The target is a bacterial thermonuclease family protein.

Target sequence: MLKRFVVCLIALLAFTHPAGADFRSYAVVQDDASLLIRNTIVRLYGIYIPDPSLYCGRNLRPSFCGNRAAVALNFKIQGFVTCREMGSYNDGSISAVCWAGRSNFDDGVDLGAYLVREGLALAGPDAPFEYRALERIAQANGLGIWGFQVDSFRPAPRF

Starting minibinder: MSKEKRVKKAIEKLAKKYPKYMDKLSKKDRKKLVKGVLEGEPEDYQLLLAEKVADDVMSKKFKKFMKDFQEEMEEIAEEDDD

The predicted pose of the binder on its target:
């Protein structure tokens, strides 16, 4: 009887563990703009980063043909990120919202929002409203990917 | 009171509470906003607001403004369903 009460108390304490889905870690930006954190690939939640080959073909105007999102993340990330896990994929990678520069005194920069704002990513179908708004603004300003004419970038062109 | 009048009154109320955002809307934009509330889906007027008035879509102040705006418009829509 006493042992069962102790087990229940331990389970209650484990259940009340802080909602620390947020974790802070050193991140290495990958060529596809995913983040390597410890031994896990972290993909930024709510965005889609187009393969640069979709707009860097012979018939496109000259521009940077590397993964511009990965380059931008390397400049934005000062070594550490704070992430909140949102889900996982079958290949063992996770989906997360990640911030650069987040602290008790600074909300930091949402990296998914940053990429969408710069026109380096699209808002995904499950994206929060803010990402869709940032995409609209980036598109209106012709930023990043929105400065190219591509046939396969979207199913139908937007005017 | 008509739904259009209630929407316009709610917009005046929100303009008093959030002048930083609402004062950025031109007369033409306000007409689009009223039309979007009356005829469109919520996201249509929300995207218009974000495009025209946001200085930082990710800020807590702007998110609170958008929440309050949506709540006012939902209240009006519920009144019409009666």
């Amino acid at each position: 009887m006493l042992k069962r009460f102790v087990v229940c108390l331990i389970a209650l304490l484990a259940f009340t563990h802080p909602a620390g889905a947020d974790f802070r870690s050193y991140a290495v930006v990958q060529d596809d703009a995913s983040l390597l954190i410890r031994n896990t690939i972290v993909r930024l939640y709510g965005i889609y980063i187009p393969d640069p080959s979709l707009y860097c073909g012979r018939n496109l105007r000259p521009s940077f043909c590397g993964n511009r999102a990965a380059v931008a993340l390397n400049f934005k990330i000062q070594g550490f990120v704070t992430c909140r896990e949102m889900g996982s994929y079958n290949d063992g990678s996770i989906s997360a919202v990640c911030w650069a520069g987040r602290s008790n005194f600074d909300d930091g920069v949402d990296l998914g929002a940053y990429l969408v704002r710069e026109g380096l990513a699209l808002a995904g179908p499950d994206a929060p409203f803010e990402y869709r708004a940032l995409e609209r603004i980036a598109q209106a300003n012709g930023l990043g990917i929105w400065g190219f004419q591509v046939d396969s970038f979207r199913p139908a062109p937007r005017f | 009171m008509s739904k259009e009048k209630r929407v316009k009154k709610a917009i005046e109320k929100l303009a008093k509470k959030y002048p930083k955002y609402m004062d950025k809307l031109s007369k033409k934009d306000r007409k689009k906003l009223v039309k979007g509330v009356l005829e469109g889906e919520p996201e249509d007027y929300q995207l218009l607001l974000a495009e025209k008035v946001a200085d930082d879509v990710m800020s807590k102040k702007f998110k609170k403004f958008m929440k309050d705006f949506q709540e006012e418009m939902e209240e009006i829509a519920e009144e019409d369903d009666d």

Every structure and outcome here is a computational prediction, and none comes from an assay.

Our first mutant changes the binder's Glu51 to Ile, Val57 to Ala and Lys60 to Arg. Glu51, in helix 4, grazes the target's Arg136, Ile137 and Ala140; residues numbered above 100 always belong to the target. Val57, in the following loop, rests against Glu130, Ala133 and Leu134, while Lys60, in helix 5, just reaches Asp107. The trio is predicted to be very harmful, and no reliable bound structure emerges. Shrinking Val57 may give up hydrophobic contact, but we cannot separate the changes.

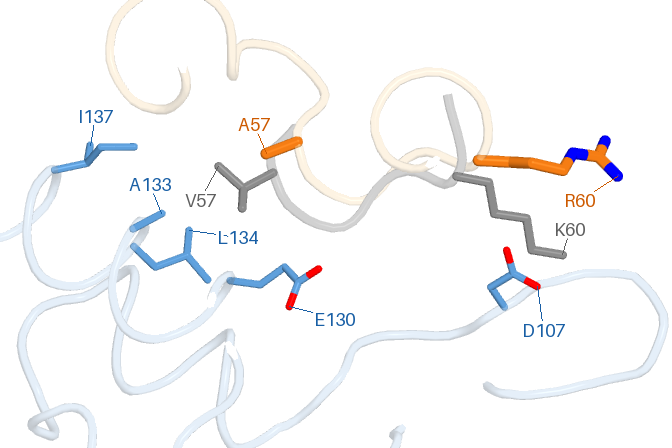
Val57 to Ala and Lys60 to Arg, overlaid on the earlier pose near Asp107, Glu130 and Leu134, with old side chains gray, new ones orange and target residues blue. In every panel, a dashed line is a polar contact in that particular model; a bond that most other predictions lack is treated as absent in the text.

Still working from the start, we change Ala50 to Leu and Lys63 to Met. Ala50, in helix 4, touches Phe129, and Lys63, in helix 5, lies against Glu130. This is predicted to be strongly harmful, leaving the binder's placement uncertain. Leucine may crowd Phe129, or methionine may remove a useful positive charge beside the glutamate.

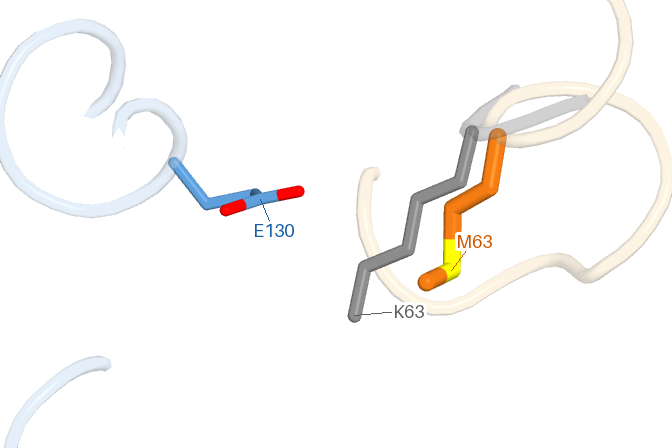
Lys63 to Met, overlaid on the earlier pose beside Glu130.

Next comes Glu43 to Asp. This helix 4 glutamate leans on Arg132 and forms a salt bridge with it. Even so small a change is predicted to be very harmful, with no dependable complex. Aspartate keeps the charge but is one carbon shorter, so reach probably matters here.

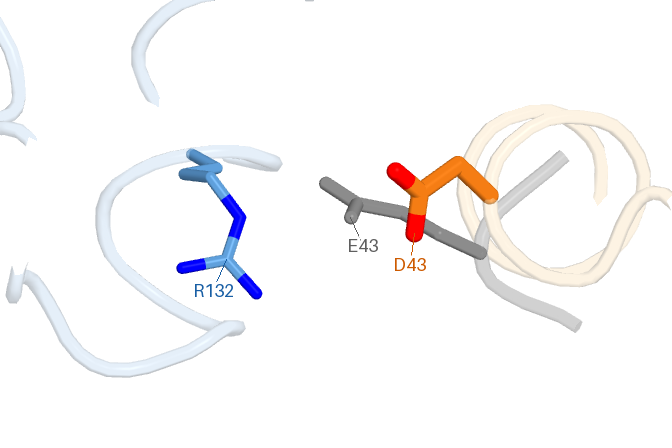
Glu43 to Asp, overlaid on the earlier pose beside Arg132.

Now take Asp23 to Asn, in helix 2, and Gly36 to Leu, in helix 3. Neither original residue has lasting contact with the target. The pair is predicted to be helpful and becomes the running best. The new residues also stay off the interface, although Lys63 gains a salt bridge to Glu130. Leucine favors a helix more than glycine does and might steady the fold, but the contacts offer no direct explanation.

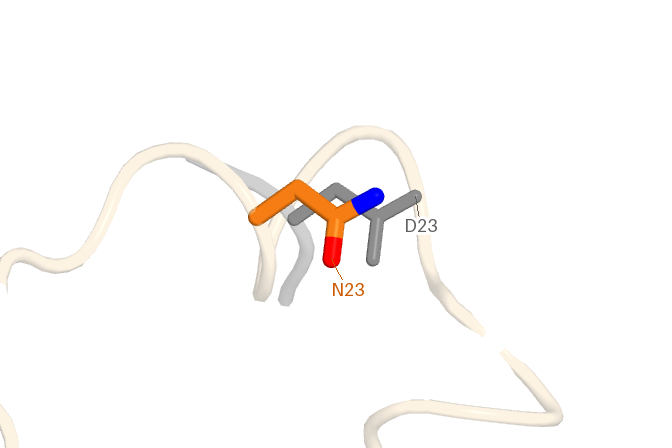
Asp23 to Asn, with no target residue close enough to draw.

On that design we change Gln46 to Lys and Glu51 to Phe, both in helix 4. Gln46 lies against Phe129, while Glu51 only brushes Arg136, Ile137 and Ala140. This mutant is predicted to be helpful, and we keep both changes. Lys46 stays on Phe129 and Phe51 settles against Ile137 and Ala140, although Val57 loses Ala133 and the Lys63 salt bridge disappears. Plausibly, phenylalanine covers a hydrophobic patch that suits glutamate poorly, and lysine's long chain suits the target's aromatic ring.

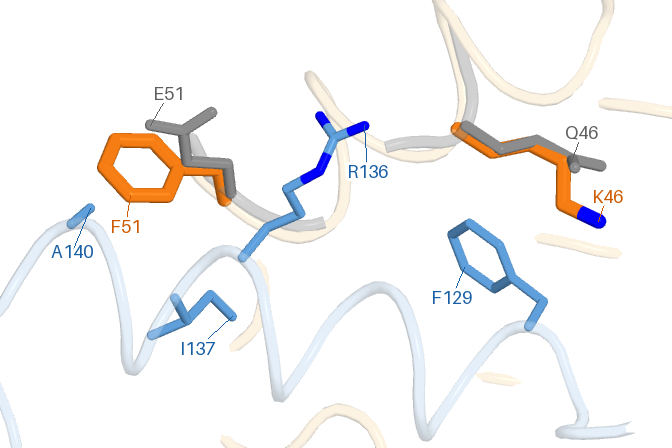
Glu51 to Phe and Gln46 to Lys, with Phe129, Arg136, Ile137 and Ala140.

The next mutant combines Glu43 to Ile, Leu47 to Val and Lys60 to Arg. In the running best, Glu43 pairs with Arg132, Leu47 in helix 4 contacts Phe129 and Ala133, and Lys60 forms a salt bridge with Asp107. The combination is predicted to be severely harmful, and the binder finds no convincing position. Isoleucine cannot make the bridge to Arg132, which is a likely cost, though the other changes may contribute.

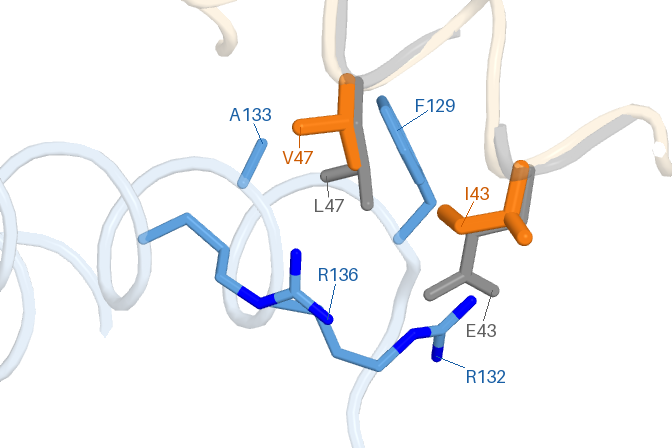
Glu43 to Ile and Leu47 to Val, overlaid on the earlier pose near Phe129, Arg132, Ala133 and Arg136.

We turn to Leu48 to Phe, Phe51 to Met and Val53 to Asn. Phe51 covers Ile137 and Ala140, whereas Leu48 in helix 4 and Val53 in the loop make no persistent target contact. Together they are predicted to be helpful, and all three enter the running best. Met51 lies along Arg136 and Ile137, while Phe48 and Asn53 remain off the target. Elsewhere, Ala54 gains contact with Ile137, and Met66 with Phe129. Flexible methionine may let the surfaces fit more closely, or the other changes may reshape the binder.

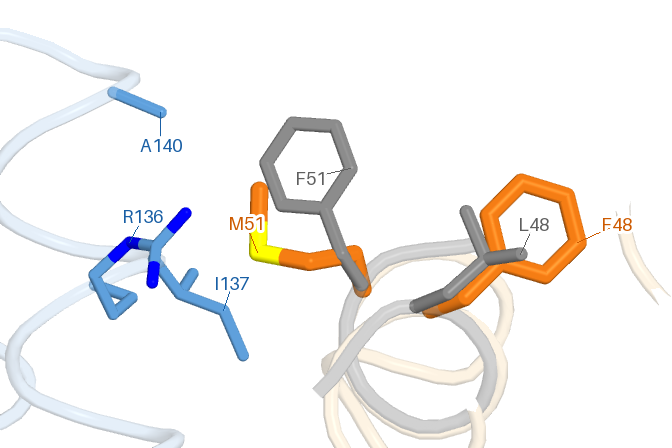
Phe51 to Met and Leu48 to Phe, with Arg136, Ile137 and Ala140.

Consider Ala54 to Ile with Lys60 to Ile. Ala54 sits in the loop against Ile137, and Lys60 has its salt bridge to Asp107. The mutant is predicted to be very harmful. Ile54 reaches Ala133 and Leu134 as well as Ile137, but Ile60 touches Asp107 without pairing charges, and Glu43 loses a contact with Phe129. The lost bridge, or a branched side chain shifting the loop, may outweigh the added hydrophobic contact.

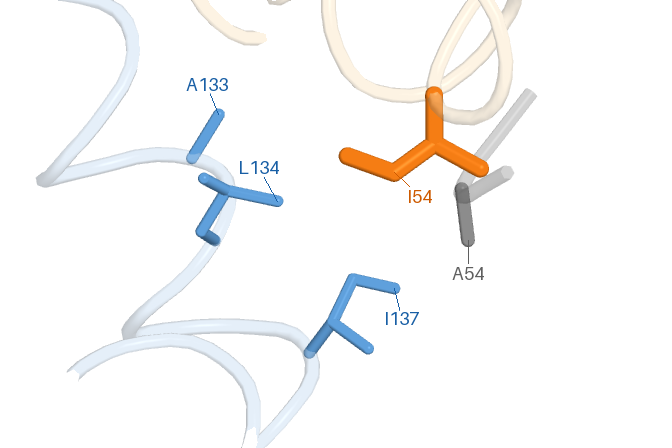
Ala54 to Ile, with Ala133, Leu134 and Ile137.

Back in helix 4, we change Lys46 to Tyr and Leu47 to Phe. Both originals touch Phe129, and Leu47 also meets Ala133 and Arg136. These changes are predicted to be highly harmful. Tyr46 contacts Phe129 and Ala133, but Phe47 keeps only Arg136. Ala50 and Met66 come away from Phe129, and Met51 from Arg136. Neighboring rings are probably too bulky here and disturb the surrounding fit.

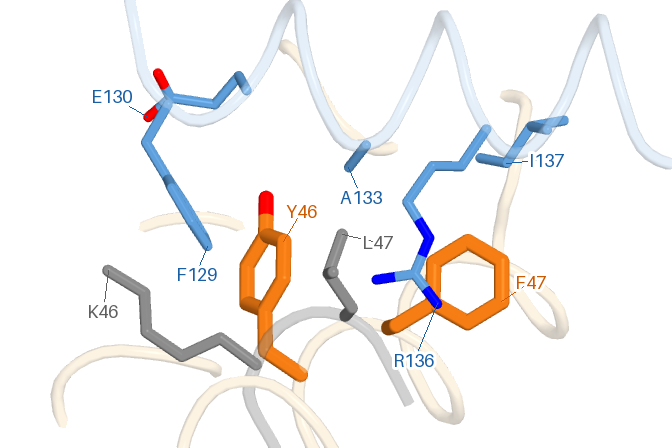
Leu47 to Phe and Lys46 to Tyr, with Phe129, Ala133 and Arg136.

Our next pair is Glu43 to Phe and Ala54 to Val. Glu43 touches Phe129 and bridges to Arg132, while Ala54 meets Ile137. This is predicted to be very harmful, with no trustworthy binding arrangement. Valine may share the blame, but every replacement of Glu43 so far has fared badly, suggesting that both its charge and length matter.

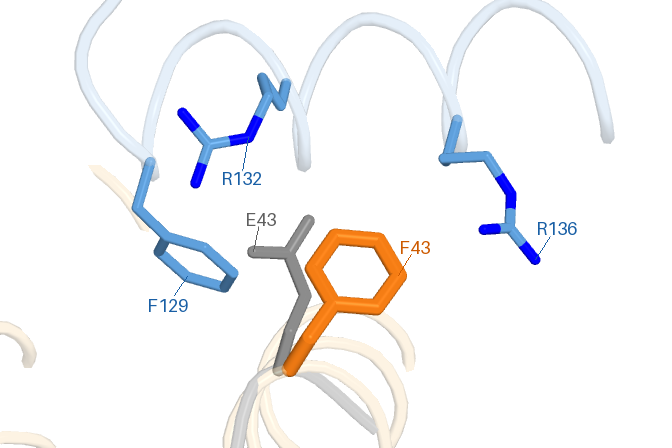
Glu43 to Phe, overlaid on the earlier pose near Phe129, Arg132 and Arg136.

Now we return Asn23 to Asp and change Ala54 to Ser. Asn23 is away from the interface, and Ala54 rests on Ile137. The pair is predicted to be harmless but brings no gain, so the running best stands. Asp23 stays off the target, and Ser54 keeps the Ile137 contact, presumably because it is nearly alanine's size. This hints, without proving it, that Leu36 mattered more than Asn23 earlier.

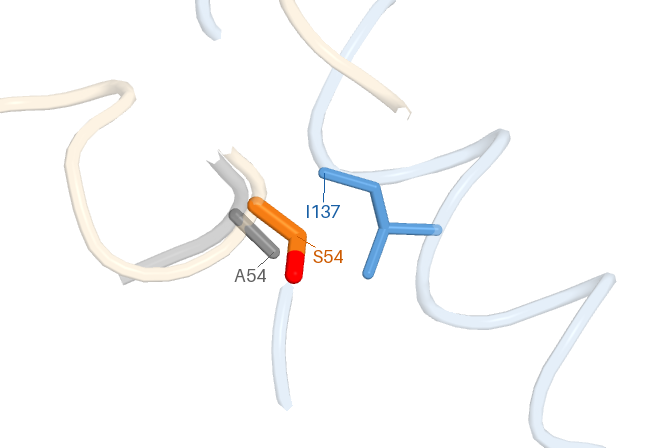
Ala54 to Ser, beside Ile137.

Changing Lys46 to Gln and Met51 to Glu restores two starting residues. Lys46 lies on Phe129, and Met51 on Arg136 and Ile137. The reversal is predicted to be strongly harmful. Gln46 still touches Phe129, and Glu51 even forms a salt bridge with Arg136, but it loses Ile137. An exposed charge pair may be a poor trade for hydrophobic contact, though the glutamine could also be costly.

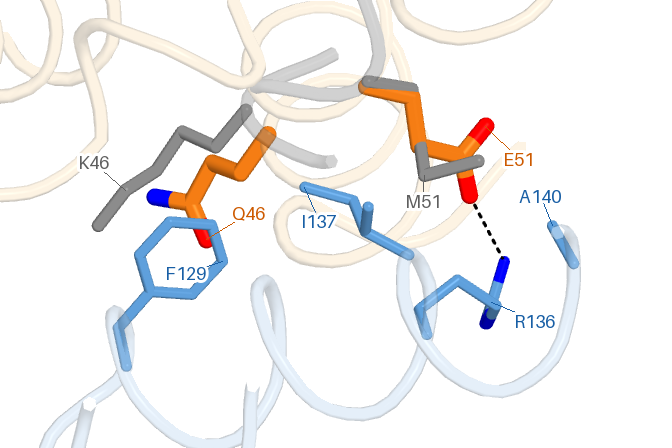
Met51 to Glu and Lys46 to Gln, with Phe129, Arg136 and Ile137.

We next change Asp55 to Glu alone. This loop aspartate only skims Arg117. The change is predicted to be harmless, with no advantage, and we do not keep it. Glu55 makes no sustained target contact, so the position seems to contribute little in this design.

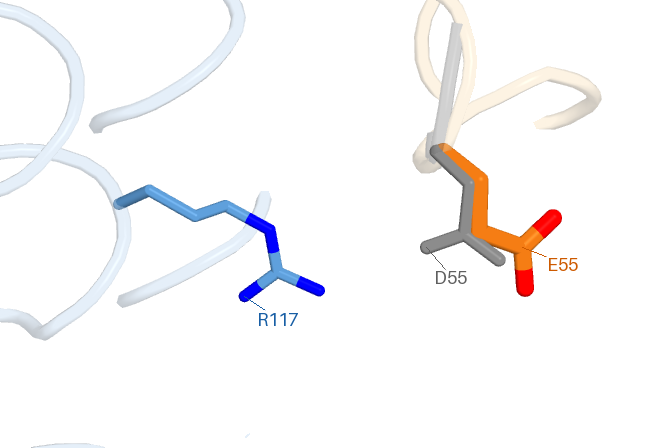
Asp55 to Glu, near Arg117.

One position back, we change Ala54 to Pro, replacing the small loop residue that touches Ile137. Proline is predicted to be helpful, and this mutant becomes the running best. Pro54 touches the same target residue, so the contacts alone do not explain the gain. Its ring restricts the backbone and may hold the loop in a shape suited to the target.

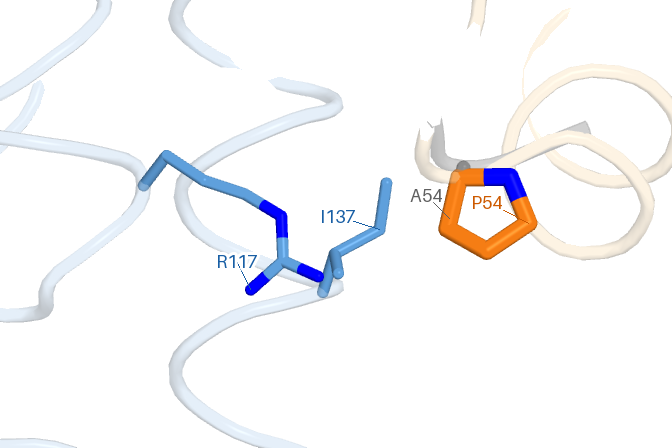
Ala54 to Pro, with Arg117 and Ile137.

From there we try Lys46 to Phe and Val57 to Trp. Lys46 contacts Phe129, and Val57 nestles against Glu130 and Leu134. The result is predicted to be very harmful, and no bound structure can be placed with confidence. Tryptophan may overfill the space that valine occupies, although this is also another poor result with an aromatic ring at position 46.

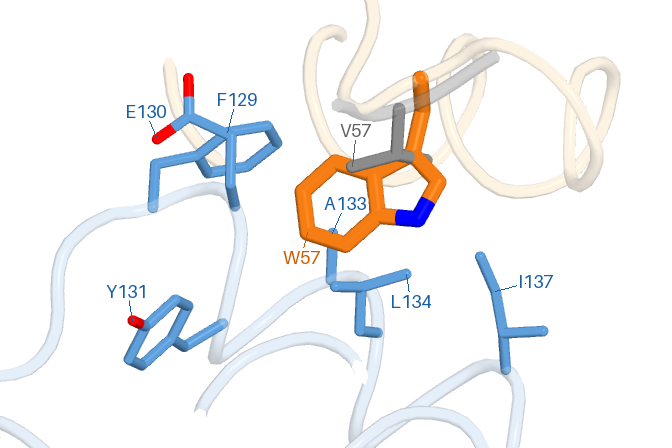
Val57 to Trp, overlaid on the earlier pose near Glu130, Ala133 and Leu134.

Here we pair Lys46 to Gln with Asp55 to Glu. Lys46 rests on Phe129, while Asp55 is just within reach of Arg117. This mutant is predicted to be harmful, though less drastically than the previous one. Gln46 keeps the Phe129 contact, and Glu55 now forms a salt bridge with Arg117. Since Glu55 alone made little difference, suspicion falls on losing the lysine, perhaps because its positive charge suits the aromatic ring. That earlier comparison lacked Pro54, however, so the inference is tentative.

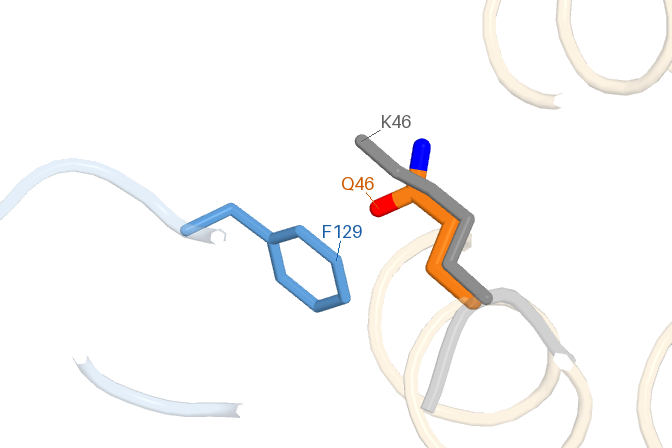
Lys46 to Gln, beside Phe129.

Another mutant combines Asp55 to Glu with Lys63 to Pro. Asp55 grazes Arg117, and Lys63 lies against Glu130. The combination is predicted to be severely harmful. Glu55 has no lasting target contact, Pro63 hardly reaches Glu130, and Glu43 loses Phe129. Proline is the likelier cause, because it removes a long, positive side chain and lacks the backbone hydrogen that helps hold a helix together.

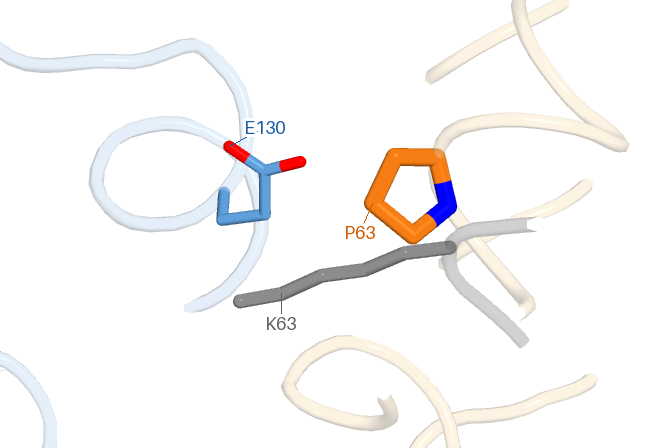
Lys63 to Pro, beside Glu130.

Now take Leu47 to Ile. In the running best, this leucine touches Ala133. The swap is predicted to be harmless without being an improvement, so leucine stays. Ile47 contacts Phe129, Ala133 and Arg136, while Met51 loses Ile137. A hydrophobic side chain of the same size seems to fit, with gains and losses roughly canceling.

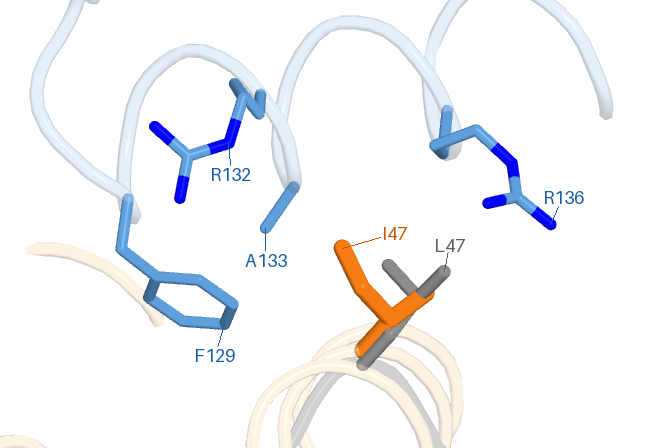
Leu47 to Ile, with Phe129, Arg132, Ala133 and Arg136.

The best design overall is therefore the mutant that introduced Pro54. It carries Asp23 to Asn, Gly36 to Leu, Gln46 to Lys, Leu48 to Phe, Glu51 to Met, Val53 to Asn and Ala54 to Pro. It is predicted to be far better than the start, with a confidently modelled interface.

Final sequence: MSKEKRVKKAIEKLAKKYPKYMNKLSKKDRKKLVKLVLEGEPEDYKLFLAMKNPDDVMSKKFKKFMKDFQEEMEEIAEEDDD

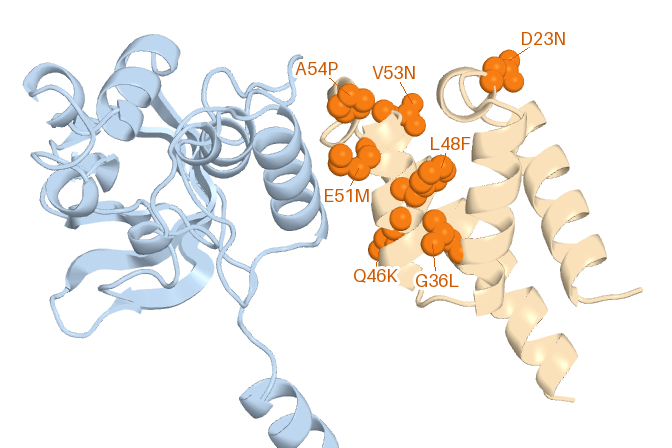
The final complex, with the target pale blue, the binder pale orange and side chains that differ from the start as orange spheres.

So what does this target want? The predictions favor a binder that covers the target helix running from Phe129 to Ala140 with closely fitting, mostly hydrophobic side chains. On the binder, that means leucine or isoleucine at 47 over Ala133, methionine at 51 along Arg136 and Ile137, and proline at 54 against Ile137. Val57 meets Glu130 and Leu134. Met58 shares those partners and reaches Asp110 and Ala113, while Met66 touches Phe129, though neither methionine was varied.

Around this patch, the predictions favor long, charged side chains: Glu43 paired with Arg132, Lys60 paired with Asp107, Lys46 over Phe129 and Lys63 against Glu130. The evidence is most direct for Glu43, where even aspartate is predicted to be very harmful.

The predictions argue against aromatic bulk at 46, 47 or 57, branched residues at 54, glutamate at 51 and proline within helix 5, although each of these warnings comes from mutants with several changes. Extra contacts or a new salt bridge do not guarantee better predicted binding. What the predictions favor is a side chain that fits its own site while leaving its neighbors' contacts largely intact.